Engineer: The target is thiosulfate sulfurtransferase/rhodanese-like domain-containing protein 3, isoform X1, from Rhopilema esculentum, possibly just one domain. Its site is largely helical, with loops alongside.

Target sequence: MIRAAFFILNLILVAHAGSKEEPPIGVTVEQLFELMRSEDVTLIDVREPWELSVMGKIAGSTNIQGWKLKYALSLSSGEFKKRYGISLPAKNDCNLIFHCATGGRSLKAVTLARQMGWYCSRHLLGGFKAWKEYFE

Starting minibinder, 72 residues: PPPPSKEELSRRLNRLLARYRRQRARRGEPPDEEFDEESAADVREFLAQFLATPEEIQRFLDAFERWLEENP

Structure prediction before any mutation:
Amino acid sequence: MIRAAFFILNLILVAHAGSKEEPPIGVTVEQLFELMRSEDVTLIDVREPWELSVMGKIAGSTNIQGWKLKYALSLSSGEFKKRYGISLPAKNDCNLIFHCATGGRSLKAVTLARQMGWYCSRHLLGGFKAWKEYFE
Amino acid sequence: PPPPSKEELSRRLNRLLARYRRQRARRGEPPDEEFDEESAADVREFLAQFLATPEEIQRFLDAFERWLEENP
Repeated sequence: MIRAAFFILNLILVAHAGSKEEPPIGVTVEQLFELMRSEDVTLIDVREPWELSVMGKIAGSTNIQGWKLKYALSLSSGEFKKRYGISLPAKNDCNLIFHCATGGRSLKAVTLARQMGWYCSRHLLGGFKAWKEYFE
Repeated sequence: PPPPSKEELSRRLNRLLARYRRQRARRGEPPDEEFDEESAADVREFLAQFLATPEEIQRFLDAFERWLEENP
């Protein structure tokens, strides 16, 4: 009940913002593909490890399970790189992008990241499912 | 043999997810109810939208179970 009420409230608030477009927090598969070809994108897969093994992964992504994300984003840049092998993006970087299977978990991930100061971070609309449909 | 029902597949997915959570707990990885619930919902949405047949879902669950056996 509380989760359903929160979800419905957020949907109502988006509708009353006076825009027919969603807030610019998401990227489509086409946009992500172009960004990855032309820019230095940090793509974080917040799925559980079994999902990557059983369903596949987006090439170039780094797995940080969603439940670890707050801890991971709290690390110093040196410790983040040591642990994950990639650079922690600067707070003003618009190329920090999260994804999951279908978009639900990654919406939570990008919301958390924005609260922690990555105000321009985004997430993949439709997740790995949309990526797989586009390229298969 | 007849293909498993939708309900049988759903119960099996629940059992495999529960088994996975126990593996995480044994490794000292704290549960996160909010992400764990979203993870289960995302998997069900993926299966419902991407894998159309009981046989495809069965093969998916077999692969997940194999992963669990290989990653205790």

Analyst: The target offers nonpolar surface at Trp50, Val54 and Met55, a loop at Thr102, and charges including Glu48, Arg105 and Lys108. All structures and effects here are computed and may not reflect real binding.

Engineer: Each candidate mutates the incumbent, the best binder so far; contact partners are the target's unless stated. Take Ser39 to Ile, Glu45 to Arg and Phe50 to Tyr, in helix 2. The original residues hydrogen-bond to Arg105, hydrogen-bond to Thr102 and touch Lys132, respectively. Does affinity go up or down?

Analyst: Up, by prediction, making this the incumbent. Ile39 lies against Glu48 and Arg105, Arg45 keeps the Thr102 bond, and Tyr50 adds Lys129, Glu133 and a hydrogen bond to Glu136. Broader coverage may help, but no mutation earns individual credit.

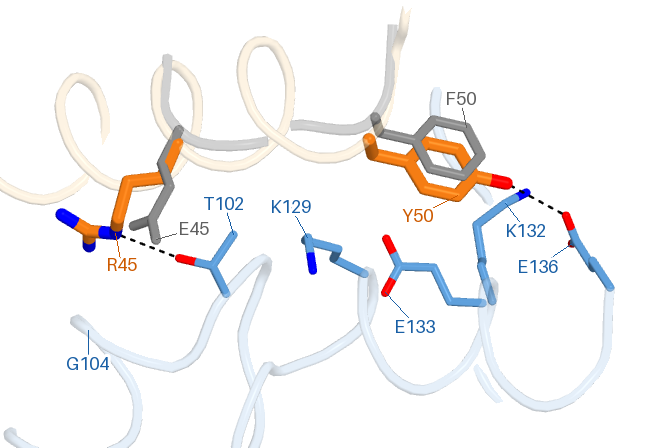
Phe50 to Tyr and Glu45 to Arg near target Thr102, Lys132 and Glu136, with old side chains gray, new ones orange and target residues blue. Only one of the repeated predictions is pictured each time, with dashes for its possible hydrogen bonds; the text counts only contacts that most of the models share.

Engineer: Phe64, in helix 3, rests on Trp50. How does Phe64 to Gly affect the bound state?

Analyst: It is strongly destabilised in the model. Glycine only grazes Val54, probably leaving a cavity and loosening the helix.

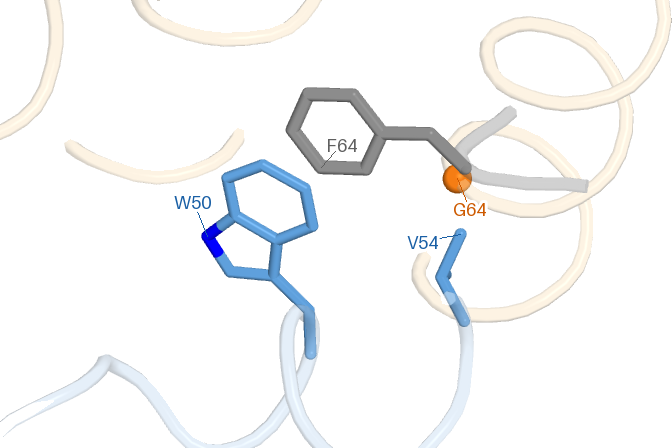
Phe64 to Gly, with target Trp50 and Val54.

Engineer: Tyr20, in helix 1, touches Trp50 and hydrogen-bonds to Glu48. With Tyr20 to Trp, would binding suffer?

Analyst: Yes, it is expected to. The packing survives, but the hydrogen bond goes, as does binder Arg24's salt bridge to Glu48. Tyrosine's hydroxyl seems better placed for that carboxylate.

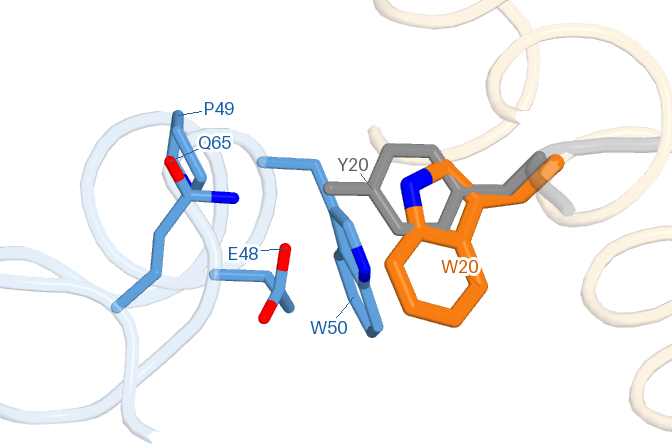
Tyr20 to Trp, with target Glu48 and Trp50.

Engineer: Consider Glu38 to Tyr, Ile39 to Phe and Phe46 to Leu. Glu38 pairs with Lys108, Ile39 meets Glu48 and Arg105, and Phe46 covers Met55, Ala101 and Lys129. Is this the better binder?

Analyst: No, it is predicted far worse. Phe39 keeps the same partners, but Tyr38 forfeits the salt bridge and Leu46 reaches only Thr102. Either loss could contribute.

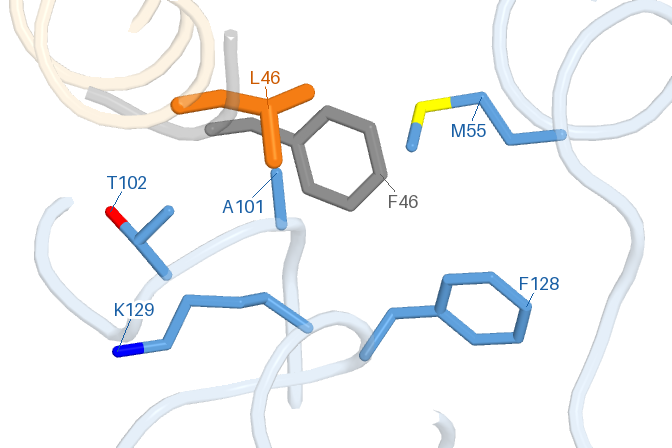
Phe46 to Leu, with target Met55, Ala101, Thr102 and Lys129.

Engineer: I might order Arg24 to Lys, Arg45 to Asp and Phe60 to Leu. Arg24 pairs with Glu48, Arg45 bonds to Thr102, and Phe60, in helix 3, spans Trp50, Val54 and Met55. Better or worse?

Analyst: Worse; predicted binding drops. Lys24 preserves the salt bridge, but Asp45 scarcely reaches Thr102 and Leu60 retains only Val54. Both may be too short.

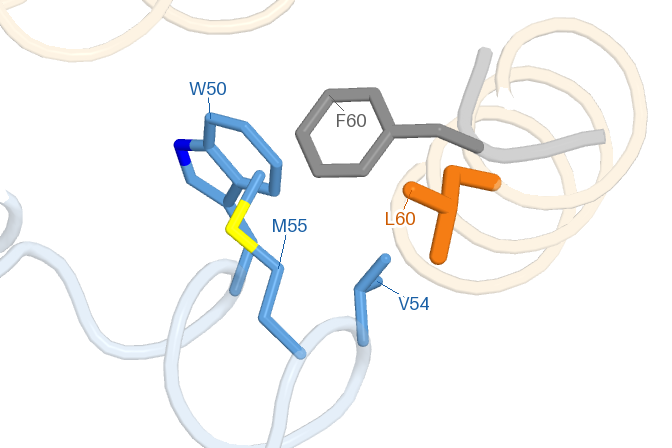
Phe60 to Leu, with target Trp50, Val54 and Met55.

Engineer: Tyr20 bonds to Glu48, Ile39 touches Glu48 and Arg105, and Tyr50 bonds to Glu136. Which way do Tyr20 to Phe, Ile39 to Phe and Tyr50 to Glu push affinity?

Analyst: Sharply down, the model says. Phe39 adds Trp50, but both tyrosine hydrogen bonds vanish. Glu50 pairs with Lys132 while sitting near Glu133, so repulsion may add to the cost.

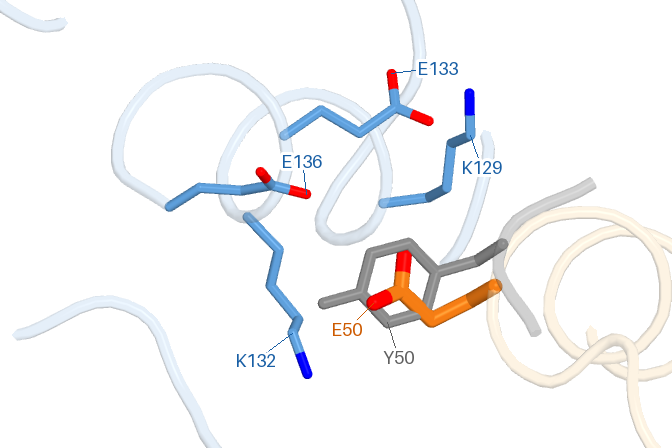
Tyr50 to Glu, with target Lys132, Glu133 and Glu136.

Engineer: Glu34, in helix 2, forms a salt bridge with Lys108. What does Glu34 to Gln do to the bound state?

Analyst: The prediction is essentially unaltered, so the incumbent stays. Gln34 hardly meets Lys108, suggesting that bridge contributes little.

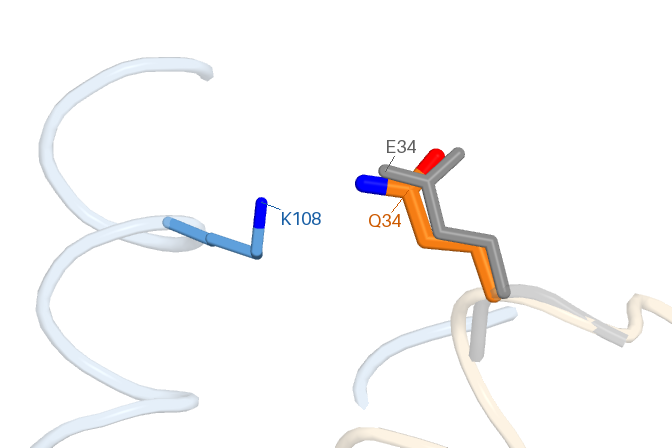
Glu34 to Gln, with target Lys108.

Engineer: Leu17, in helix 1, grazes Trp50, Arg45 bonds to Thr102, and Phe46 covers Met55, Ala101 and Lys129. Would Leu17 to Ile, Arg45 to His and Phe46 to Trp hurt binding?

Analyst: Yes, as modelled. Ile17 stays peripheral, His45 loses the bond, and Trp46 trades Ala101 for Phe128 and Lys132. Binder Asp42 also loses its backbone bonds to Ala101 and Thr102, perhaps displaced by the bulkier ring.

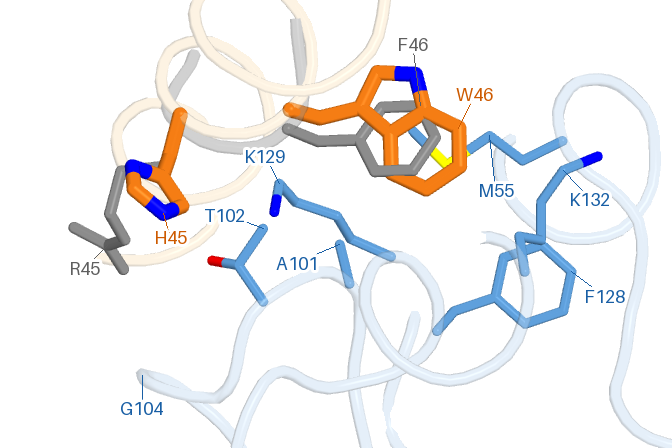
Phe46 to Trp and Arg45 to His, with target Thr102, Phe128 and Lys132.

Engineer: Glu34 pairs with Lys108, Phe35 contacts Glu48, Gly66 and Trp67, and Val43 touches Trp50. Do Glu34 to Leu, Phe35 to Ile and Val43 to Ala give a better binder?

Analyst: No, a much poorer one is predicted. All three make only glancing contact, and binder Asp42 loses its backbone bonds. Smaller side chains at 35 and 43 plausibly leave helix 2 poorly seated.

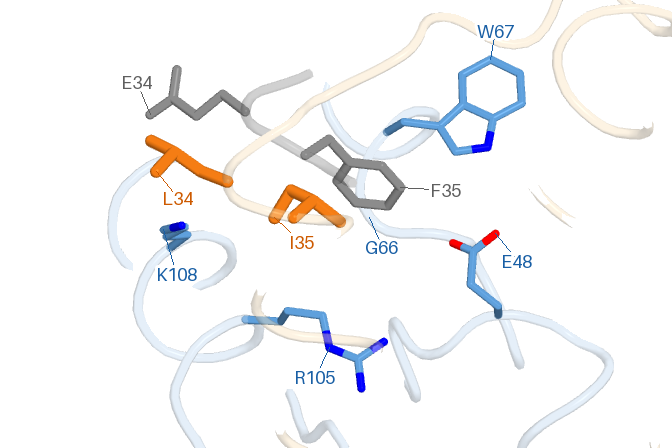
Phe35 to Ile and Glu34 to Leu, with target Gly66, Trp67 and Lys108.

Engineer: Asp42 bonds to the Ala101 and Thr102 backbone and pairs with Arg105. Phe64 touches Trp50, while binder Trp67 contacts Pro49 and Trp50 and bonds to Ser53. Would ordering Asp42 to Thr, Phe64 to Ala and Trp67 to Tyr get me better or worse binding?

Analyst: Far worse, by prediction. The model finds no reliable placement, so new contacts are unknown. Losing the carboxylate and aromatic bulk could both matter.

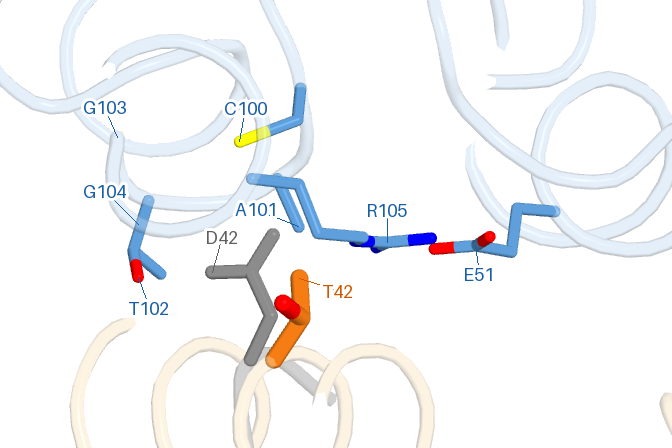
Asp42 to Thr, overlaid on the earlier design's pose, with target Ala101, Thr102 and Arg105.

Engineer: Val43 leans on Trp50. Does Val43 to Arg raise or lower affinity?

Analyst: It lowers predicted affinity greatly. Arg43 pairs with Glu51 but sits near Arg105, and binder Asp42 loses its backbone bonds. Repulsion and crowding likely outweigh the new bridge.

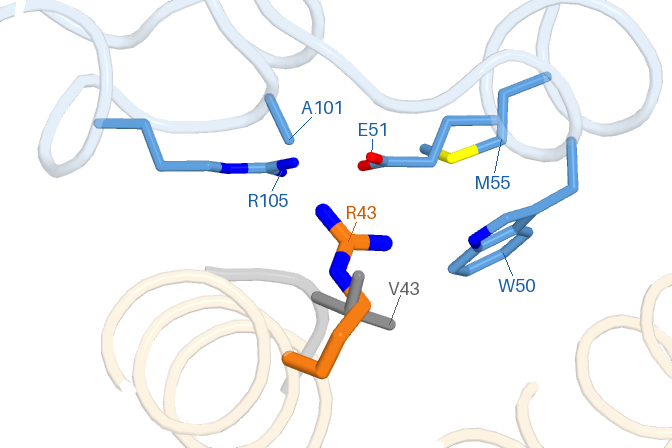
Val43 to Arg, with target Trp50, Glu51 and Arg105.

Engineer: How does the bound state respond to Asp42 to Met alone, at that contact with Ala101, Thr102 and Arg105?

Analyst: It is severely destabilised in the prediction, with no trustworthy pose. Methionine cannot reproduce the carboxylate's hydrogen bonds or charge, which suggests Asp42 anchors the binder.

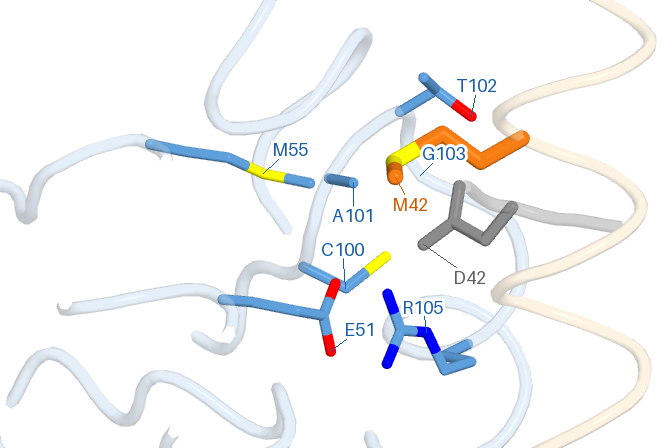
Asp42 to Met, overlaid on the earlier design's pose, with target Ala101, Thr102 and Arg105.

Engineer: Arg45 hydrogen-bonds to Thr102. Would binding suffer with Arg45 to Gln?

Analyst: No, it is expected to hold steady, and the incumbent remains. Gln45 keeps the bond, so reach and polarity appear to matter more than charge.

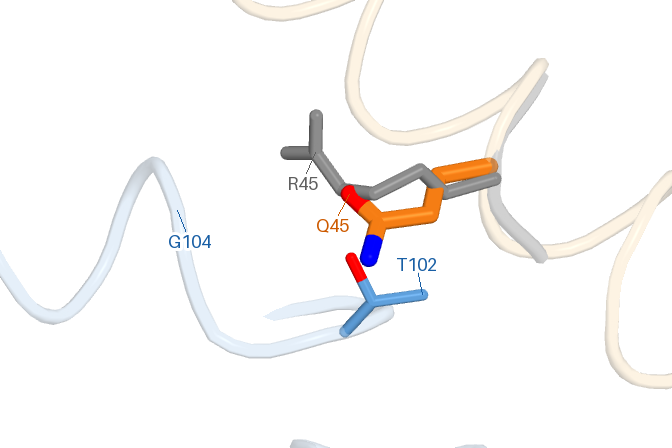
Arg45 to Gln, with target Thr102 and Gly104.

Engineer: Glu34 pairs with Lys108, Gln49 touches Lys129, and Phe64 meets Trp50. Is the candidate with Glu34 to Lys, Gln49 to His and Phe64 to Leu better?

Analyst: No, predicted worse. His49 adds a bond to Glu133, Leu64 still touches Trp50, and Lys34 hardly reaches Lys108. The contacts don't clearly explain the decline.

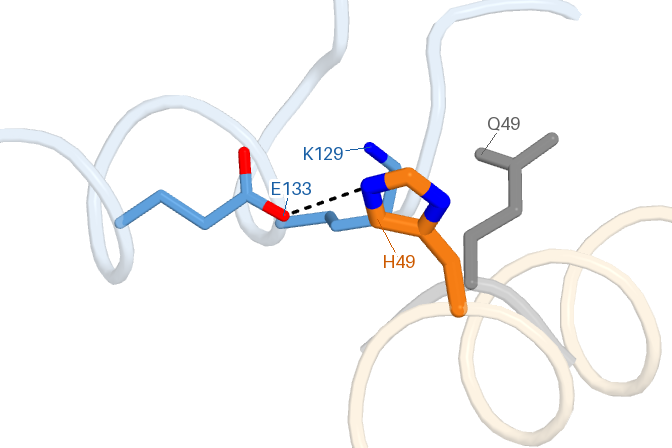
Gln49 to His, with target Lys129 and Glu133.

Engineer: Suppose I order Glu34 to Phe alone, at the salt bridge with Lys108. Better or worse?

Analyst: Better; predicted binding improves, and this becomes the incumbent. Phe34 lies against Lys108 and makes a backbone hydrogen bond with it, while binder Phe35 also gains that lysine. Rings along its hydrocarbon stem may be worth more than the charge pair.

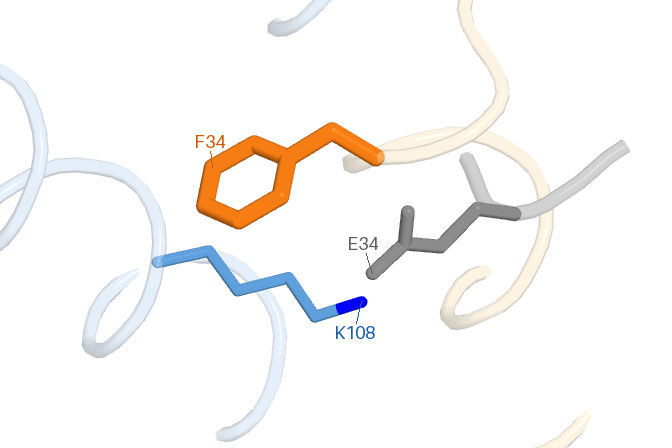
Glu34 to Phe, with target Lys108 and the old binder overlaid on the new pose.

Engineer: Asp42 still engages Ala101, Thr102 and Arg105. Does Asp42 to Tyr move affinity up or down?

Analyst: Steeply down, as computed. Tyr42 touches Ala101 and Thr102 without the hydrogen bonds or salt bridge. Packing apparently cannot replace them.

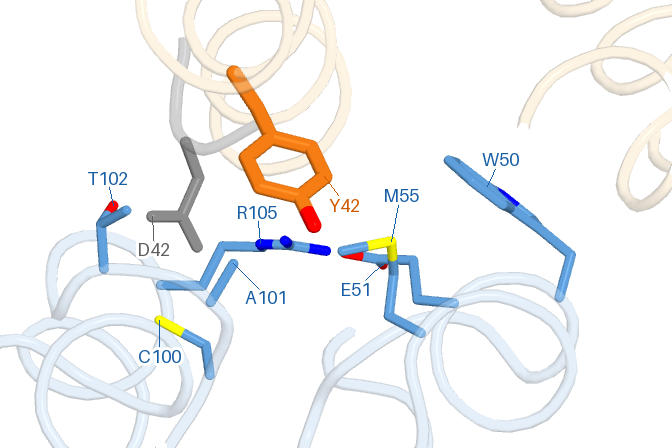
Asp42 to Tyr, with target Ala101, Thr102 and Arg105.

Engineer: Loop residue Pro31 has no consistent target contact. How would you characterise the bound state after Pro31 to Ala?

Analyst: About unchanged in the model, so the incumbent stands. Alanine makes no lasting contact either, which probably explains the tolerance.

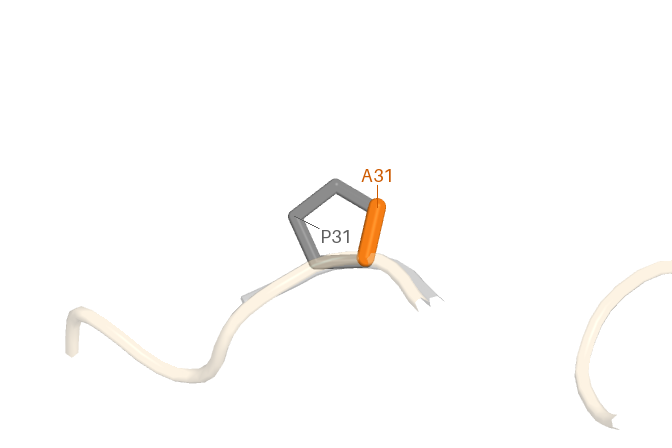
Pro31 to Ala, with no target residue close enough to draw.

Engineer: Loop residue Glu29 touches target Trp67, Val43 touches Trp50, and Phe46 covers Met55 and Lys129. Would Glu29 to Tyr, Val43 to Ile and Phe46 to Met harm binding?

Analyst: Yes, a drop is predicted. They add Lys68, Glu51 and Thr102, respectively, but binder Tyr50 loses its Glu136 bond and binder Phe35 loses Leu112. Those losses may outweigh the gains.

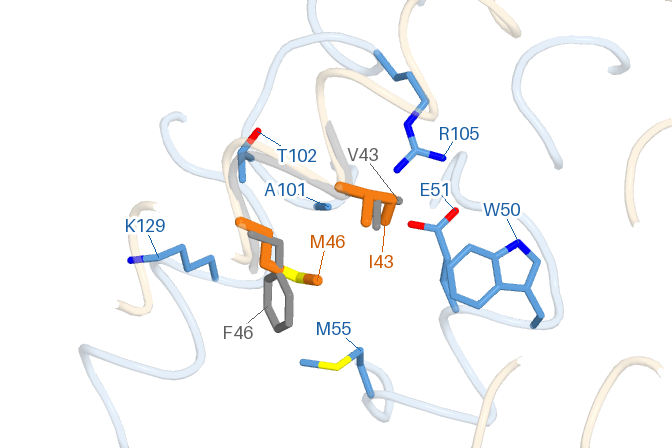
Phe46 to Met and Val43 to Ile, with target Trp50, Glu51, Met55 and Thr102.

Engineer: Which design is best overall?

Analyst: The one carrying Glu34 to Phe, Ser39 to Ile, Glu45 to Arg and Phe50 to Tyr. It has a confidently modelled interface and is predicted to bind better than the start.

Final sequence: PPPPSKEELSRRLNRLLARYRRQRARRGEPPDEFFDEEIAADVRRFLAQYLATPEEIQRFLDAFERWLEENP

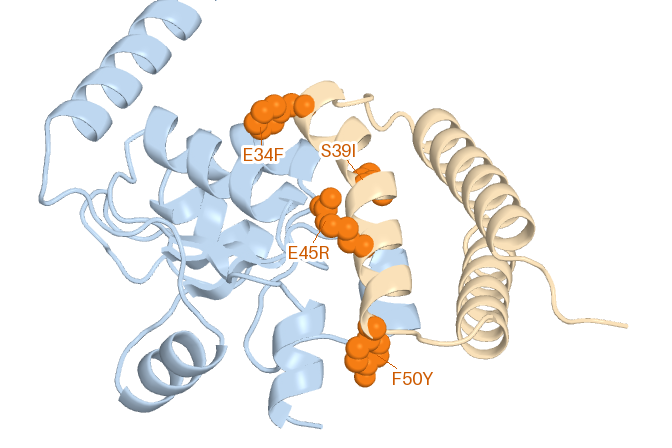
The final complex, target pale blue and binder pale orange, with side chains that differ from the start as orange spheres.

Engineer: What does this target want from a binder?

Analyst: The predictions favor Asp42 against the target's Ala101, Thr102 and Arg105, compact nonpolar Val43 and bulky Phe64 on Trp50, and Tyr20 bonding to Glu48. They prefer Phe34 along Lys108 and accept Arg or Gln at 45. Binder Phe35, Ile39, Phe46, Tyr50, Phe60 and Trp67 also look worth keeping, though that evidence comes from combined mutations.

They disfavor replacing Asp42, putting positive charge at 43 near the target's Arg105, or stripping aromatic cover from its Trp50. Extra contacts seem a poor trade when they cost established hydrogen bonds.